The binder covers a surface of the Mariniflexile DUF4174 domain-containing protein where loops and an adjoining helix present tryptophan, leucine and methionine side chains among charged and polar neighbours.

Target sequence: MCYLKTLLFFLFFFNINTIIAQDMDAHKWKNRVLLVLSDDDNNLIFKNQINEFKAHEKELKDRKLIVYQISKEGYAIGLNQVSNWQKTTKTYKIYKKDKKSSFEIILIGLDGGEKLRQSDFITSEALFRVIDVMPMRRSELKNK

Starting sequence of the 64-residue minibinder: DEEDDLEKLYKDFKEMMKKYFGDEEVKKVEAEFKGYEATDYLKKVMDKMYKIFEQNGIDPKYFF

The two are predicted to dock like this:
């Protein structure tokens, strides 16, 4: 029996939280991040929120937004219905703060800091007003 | 492309740094990271500029 293979498995498990943190660090100075959290992927508020963002996908991309769909069982990146969710219970546990609501949305800025958190549906227009008052967003528009 | 977007963000944040702290402070920060590869250089300078705003009581989270 090889104890080295057992030790390597334990080292691998300890790195799972580091991998999730590194994914979010990769967005810093590149993208704003929308975290759309639901207790299950059949949640009606969640579905309506994803559809609202799908209707404004070009405007989201113009603001450098990357969307994360997050459930208790994992996450996926993007707005499309996905068959390749990353299985983890930790992403939901890290970001979900309102334990009484089945839904939460979080905006993370270019600096990696939280800019908005709410447990209710948000229109794309309301979200864009939060972003469009930021000095660096105004500079992005000026450079177009 | 991502590299072009990072360079534009860097330029804009650098201009804000100049307005608050002047050209010489920006030159000091840029000189500190001379020698880093292009993408890492831009990110390291922006991280330092962000810290300088914080250390001087100006919360830069409202910029981004």
């Amino acid at each position: 029996m090889c104890y080295l293979k057992t030790l390597l498995f334990f080292l691998f498990f300890f790195n799972i939280n580091t991998i999730i943190a590194q994914d979010m660090d990769a967005h810093k100075w590149k993208n704003r991040v929308l975290l759309v959290l639901s207790d299950d992927d059949n949640n009606l508020i969640f579905k309506n929120q994803i559809n609202e963002f799908k209707a404004h996908e070009k405007e989201l991309k113009d603001r450098k937004l990357i969307v994360y769909q997050i459930s208790k069982e994992g996450y996926a990146i993007g707005l499309n219905q996905v068959s390749n969710w990353q299985k983890t219970t930790k992403t939901y546990k890290i970001y979900k703060k309102d334990k009484k609501s089945s839904f939460e949305i979080i905006l993370i800025g270019l600096d990696g800091g939280e800019k908005l958190r709410q447990s209710d549906f948000i229109t794309s227009e309301a979200l864009f007003r939060v972003i469009d008052v930021m000095p660096m967003r105004r500079s992005e528009l000026k450079n177009k | 492309d991502e590299e072009d977007d990072l360079e534009k963000l860097y330029k804009d944040f650098k201009e804000m740094m100049k307005k608050y702290f002047g050209d010489e402070e920006v030159k000091k920060v840029e000189a500190e990271f001379k020698g880093y590869e292009a993408t890492d250089y831009l990110k390291k300078v922006m991280d330092k500029m962000y810290k300088i705003f914080e250390q001087n009581g100006i919360d830069p989270k409202y910029f981004f």

Initially, the binder's first helix lies against the target's Trp29, Leu110 and the stretch from Pro135 to Asn143. Its third helix also meets Trp29, and its C-terminal loop hydrogen-bonds to the backbone of target Leu110 and Met136. Each step modifies the baseline, meaning the best design so far. All structures, and all gains, losses and neutral effects, are computational estimates rather than measurements.

Following E2Y+F63H, predicted affinity decreases relative to the starting design. Binder Glu2 originally forms a salt bridge with target Lys30, while binder Phe63 pairs its backbone with that of target Met136. The variant cannot be placed reliably, so although losing the charge pair is a plausible cost, neither substitution can be singled out.

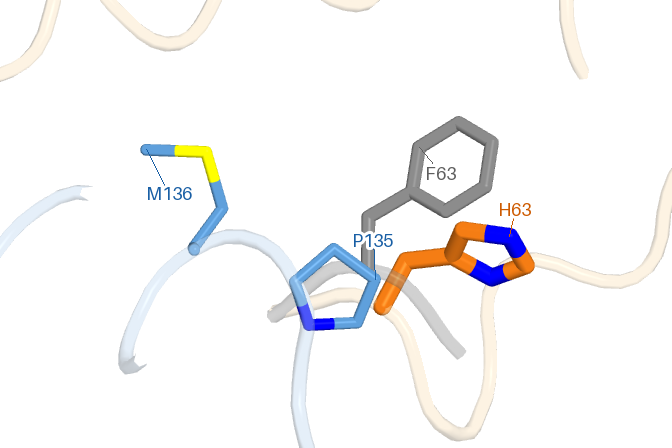
F63H is shown near target Pro135 and Met136, with the old side chain gray, the new one orange and target residues blue. Throughout, dashed lines are the polar contacts of just the one model drawn; the text goes by what most predictions agree on, which may be fewer bonds.

The F64A variant's computed affinity appears far lower than the baseline's. The binder's terminal Phe64 rests against target Trp29, Leu110, Asp111 and Met136, and with alanine no dependable binding arrangement emerges. A methyl group probably leaves too much of this largely hydrophobic site unfilled.

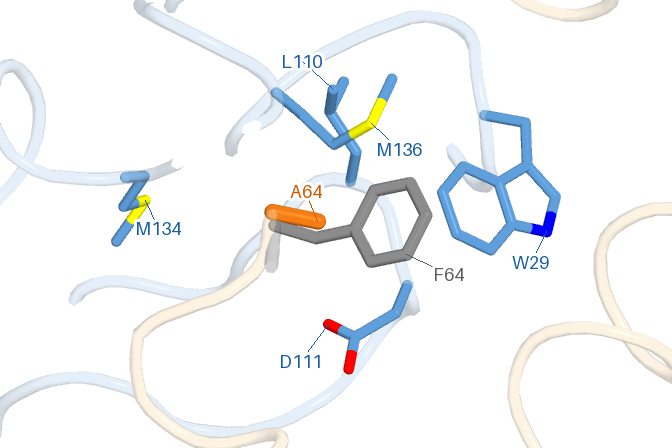
F64A is shown among target Trp29, Leu110, Asp111, Met134 and Met136.

Taken alone, D12N is predicted to tighten binding, and it enters the baseline. Both aspartate and asparagine lie against target Ser139 and hydrogen-bond to Asn143, so the contacts do not explain the gain. A neutral amide may be cheaper to withdraw from water, or better tolerated near the target's Glu140.

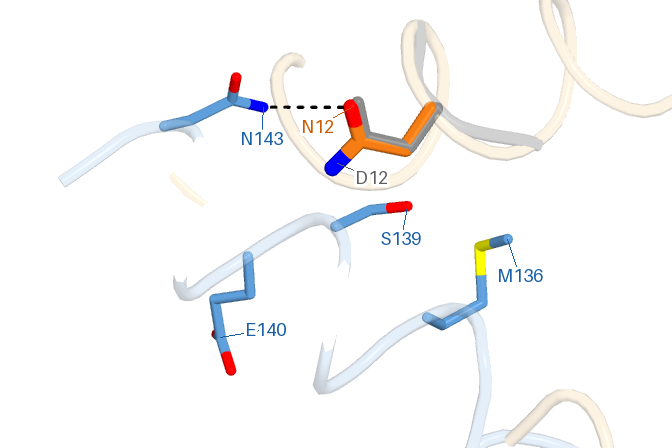
D12N is shown beside target Met136, Ser139, Glu140 and Asn143.

With Y50V+F64Y in place, the binder is expected to underperform the baseline. Binder Val50 still meets target Trp29 but loses the tyrosine's packing and hydrogen bond with Asp111. Binder Tyr64 keeps its backbone hydrogen bonds yet no longer nestles against target Leu110. Either loss could matter, and new contacts elsewhere, including binder Phe13 with target Trp29, apparently fail to compensate.

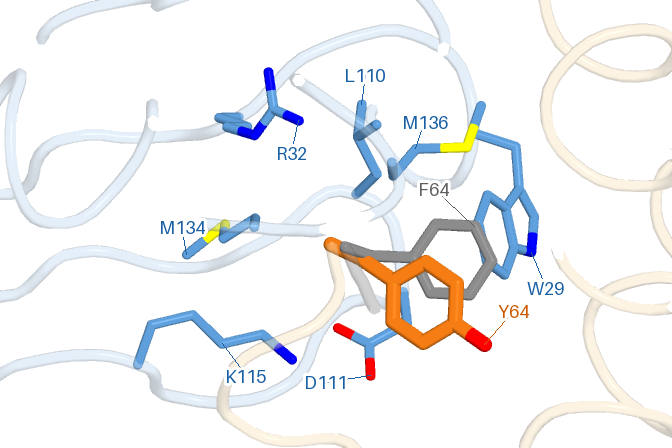
F64Y is shown with target residues including Trp29, Arg32, Leu110, Asp111 and Met136.

Modelled affinity increases greatly following L9N, which is carried forward. Binder Leu9 makes nonpolar contact with target Trp29, Leu110 and Met136. Asparagine retains Met136, reaches target Lys64 and hydrogen-bonds to the backbone of Trp29 and Lys30, suggesting that it satisfies polar groups that leucine cannot. Nearby in the first helix, Asp5 gains a salt bridge with target Lys64, and Leu6 settles against target Trp29 and Lys30.

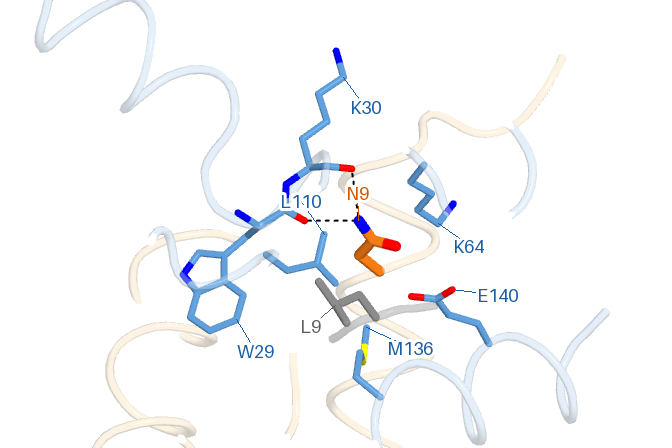
L9N is shown among target Trp29, Lys30, Lys64, Leu110, Met136 and Glu140.

Compared with this new baseline, N9R+N12D has a much lower predicted affinity. Binder Arg9 gains a salt bridge with target Glu140 but loses the hydrogen bond to the Lys30 backbone, while binder Asp12 lacks the bond to target Asn143. Both added bulk at position 9 and restored charge at position 12 may contribute.

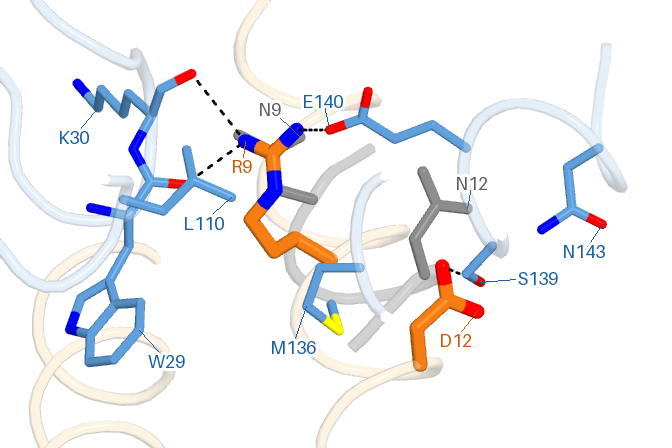
N9R+N12D is shown with target Trp29, Lys30, Leu110, Met136, Ser139, Glu140 and Asn143.

By itself, the E15Q variant is expected to bind about as tightly as the baseline, and is set aside. Binder Glu15 only grazes target Ser139 and Asn143, whereas glutamine hydrogen-bonds to Asn143. At the interface edge, such a bond may merely replace one with water.

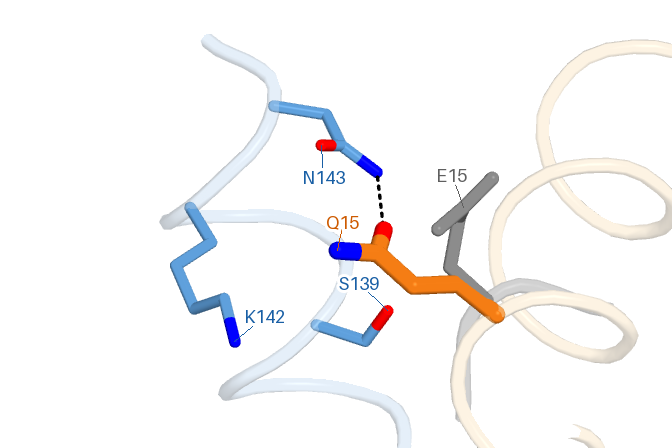
E15Q is shown near target Ser139, Lys142 and Asn143.

With E15I instead, the binder roughly matches the baseline in predicted affinity, and Glu15 stays. Isoleucine, like glutamate, makes only glancing contact with target Ser139 and Asn143. That charged, polar and branched nonpolar side chains fare alike suggests that this position contributes little.

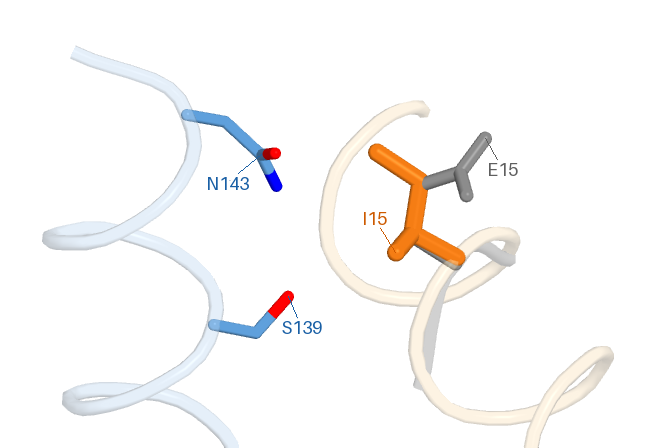
E15I is shown near target Ser139 and Asn143.

Computed affinity is approximately maintained following N12L+F13V, leaving the baseline unchanged. Binder Leu12 trades hydrogen bonding for packing along target Met136, Ser139, Glu140 and Asn143. The smaller Val13 keeps target Met136 but loses the phenylalanine's contact with Trp29. Packing may substitute for polar bonds at position 12, although the two substitutions could also offset each other.

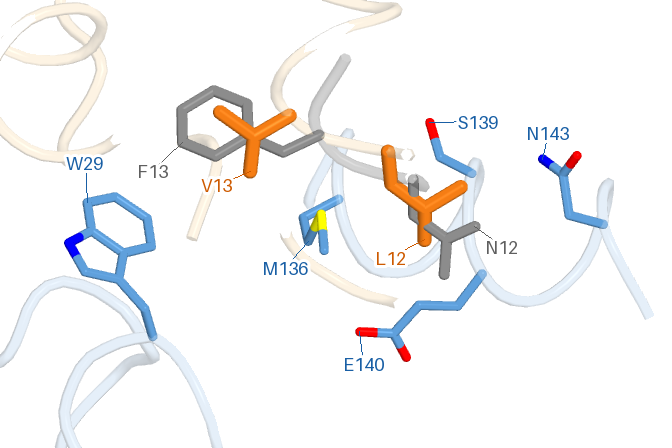
N12L+F13V is shown with target Trp29, Met136, Ser139, Glu140 and Asn143.

The F64E variant's modelled affinity seems far below the baseline's. Without the binder's ring against target Trp29, Leu110, Asp111 and Met136, the geometry of the complex is again uncertain. A carboxylate is presumably ill suited to a nonpolar site bordered by an aspartate, though the alanine result suggests that removing the ring is damaging enough.

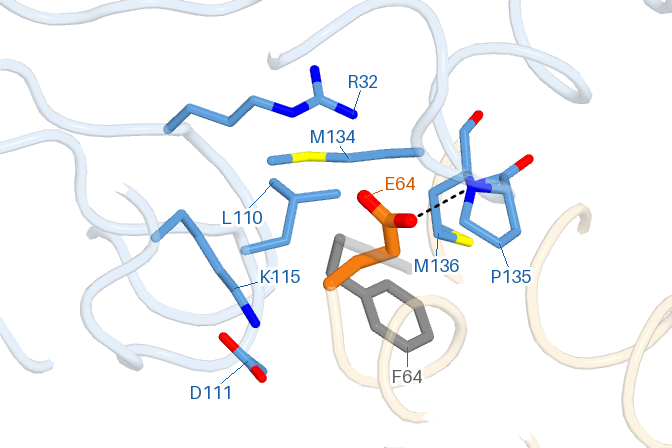
F64E is shown with target residues including Arg32, Leu110, Asp111 and Met136.

On its own, M16I may well leave binding as tight as before, according to the prediction, and the baseline stands. Binder Met16 touches target Pro135, and isoleucine extends this contact to Met136. Either hydrophobic side chain appears adequate at this end of the target helix.

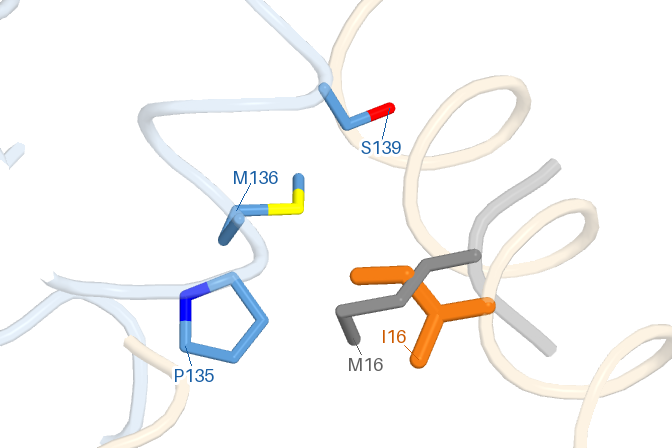
M16I is shown beside target Pro135, Met136 and Ser139.

With M16I+Y62P in place, the binder is predicted to outperform the baseline, and both substitutions are retained. Binder Ile16 lies against target Pro135, Met136 and Ser139. In the binder's terminal loop, Pro62 gives up the tyrosine's contact with target Lys115 and only brushes Met134 and Pro135. Because M16I alone is neutral, the gain seems to require proline, by itself or together with isoleucine. Its sparse contacts offer no explanation, but its ring may restrain the loop in a shape suited to binding.

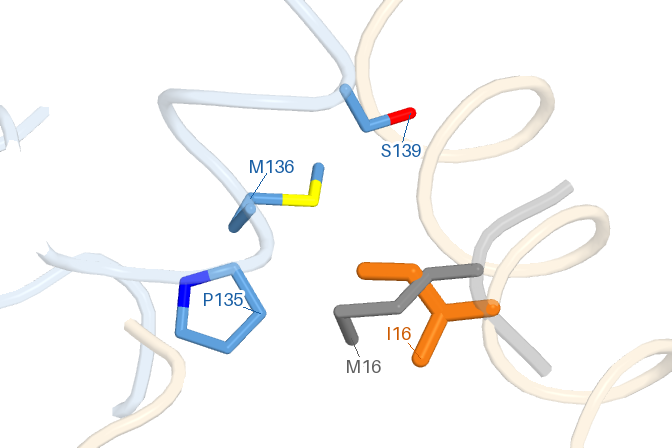
M16I, from M16I+Y62P, is shown beside target Pro135, Met136 and Ser139.

Relative to the updated baseline, predicted affinity is essentially maintained following K61S, which is not adopted. Lysine and serine both hydrogen-bond to target Lys115 through the binder's backbone, which probably explains why the side chain matters little.

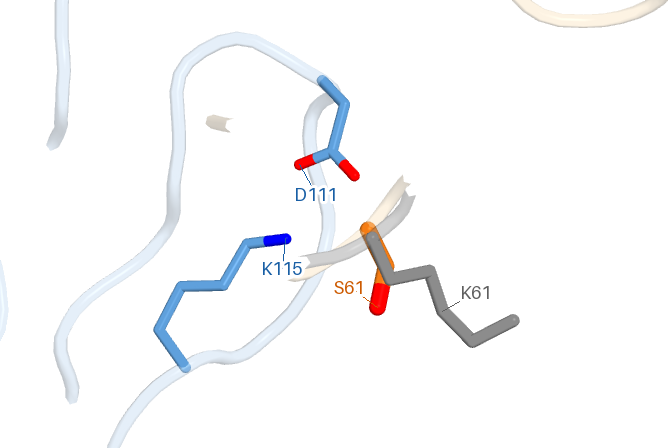
K61S is shown near target Asp111 and Lys115.

The K11L variant's computed affinity appears much the same as the baseline's, so Lys11 remains. Neither side chain at this position in the binder's first helix makes lasting contact with the target.

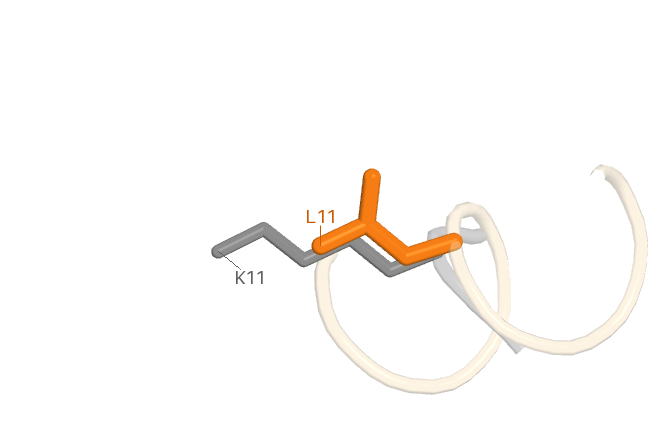
K11L is shown with no target residue close enough to be drawn.

Taken alone, the N9R variant is expected to bind less tightly than the baseline. Like asparagine, arginine here hydrogen-bonds to the backbone of target Trp29 and Lys30, but it brings positive charge close to target Lys64, while binder Lys43 approaches target Lys30. Both arginine-containing variants thus suggest that a long cation suits this site less well than a compact amide, even when the hydrogen bonds survive.

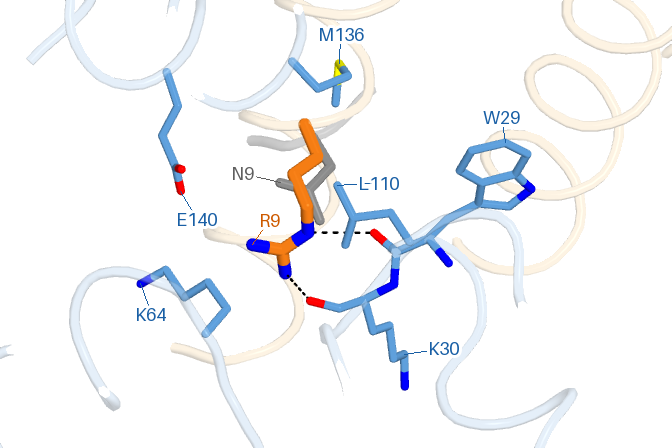
N9R is shown among target Trp29, Lys30, Lys64, Leu110, Met136 and Glu140.

With D5E in place, the binder approximately matches the baseline in modelled affinity, and Asp5 is kept. Glutamate preserves the salt bridge with target Lys64 but not the packing against it, while binder Asn9 gains a hydrogen bond to that lysine. Either acidic side chain seems sufficient.

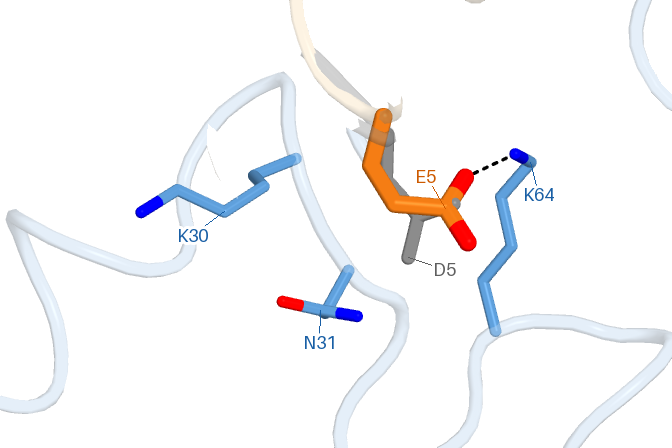
D5E is shown near target Lys30, Asn31 and Lys64.

The best design overall carries L9N+D12N+M16I+Y62P. Its interface is modelled with confidence, and its predicted binding is far better than that of the starting design.

Final sequence: DEEDDLEKNYKNFKEIMKKYFGDEEVKKVEAEFKGYEATDYLKKVMDKMYKIFEQNGIDPKPFF

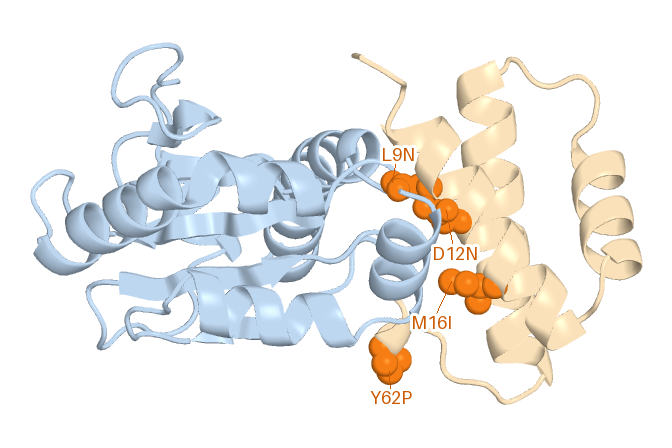
The final complex is shown with the target pale blue, the binder pale orange and the side chains that differ from the start as orange spheres.

The predictions favor a binder that surrounds the target's Trp29 and Met136 while hydrogen-bonding to the neighbouring backbone. The clearest preferences are for phenylalanine at binder position 64, filling the site beside target Leu110, and asparagine at position 9, engaging the backbone of target Trp29 and Lys30. An uncharged residue appears preferable at binder position 12, as does proline at 62 alongside isoleucine at 16. Binder Tyr50, which links target Trp29 and Asp111, is probably worth keeping, though it is never varied alone. The modelled interface also draws on acidic binder residues at 5 and 47, opposite target Lys64 and Lys28, and on binder Leu6, Lys43 and Met46 around target Trp29. Binder positions 11, 15 and 61 tolerate the alternatives tried. The predictions disfavor a small or acidic residue at 64, leucine or arginine at 9, aspartate at 12, and the pairs E2Y+F63H and Y50V+F64Y.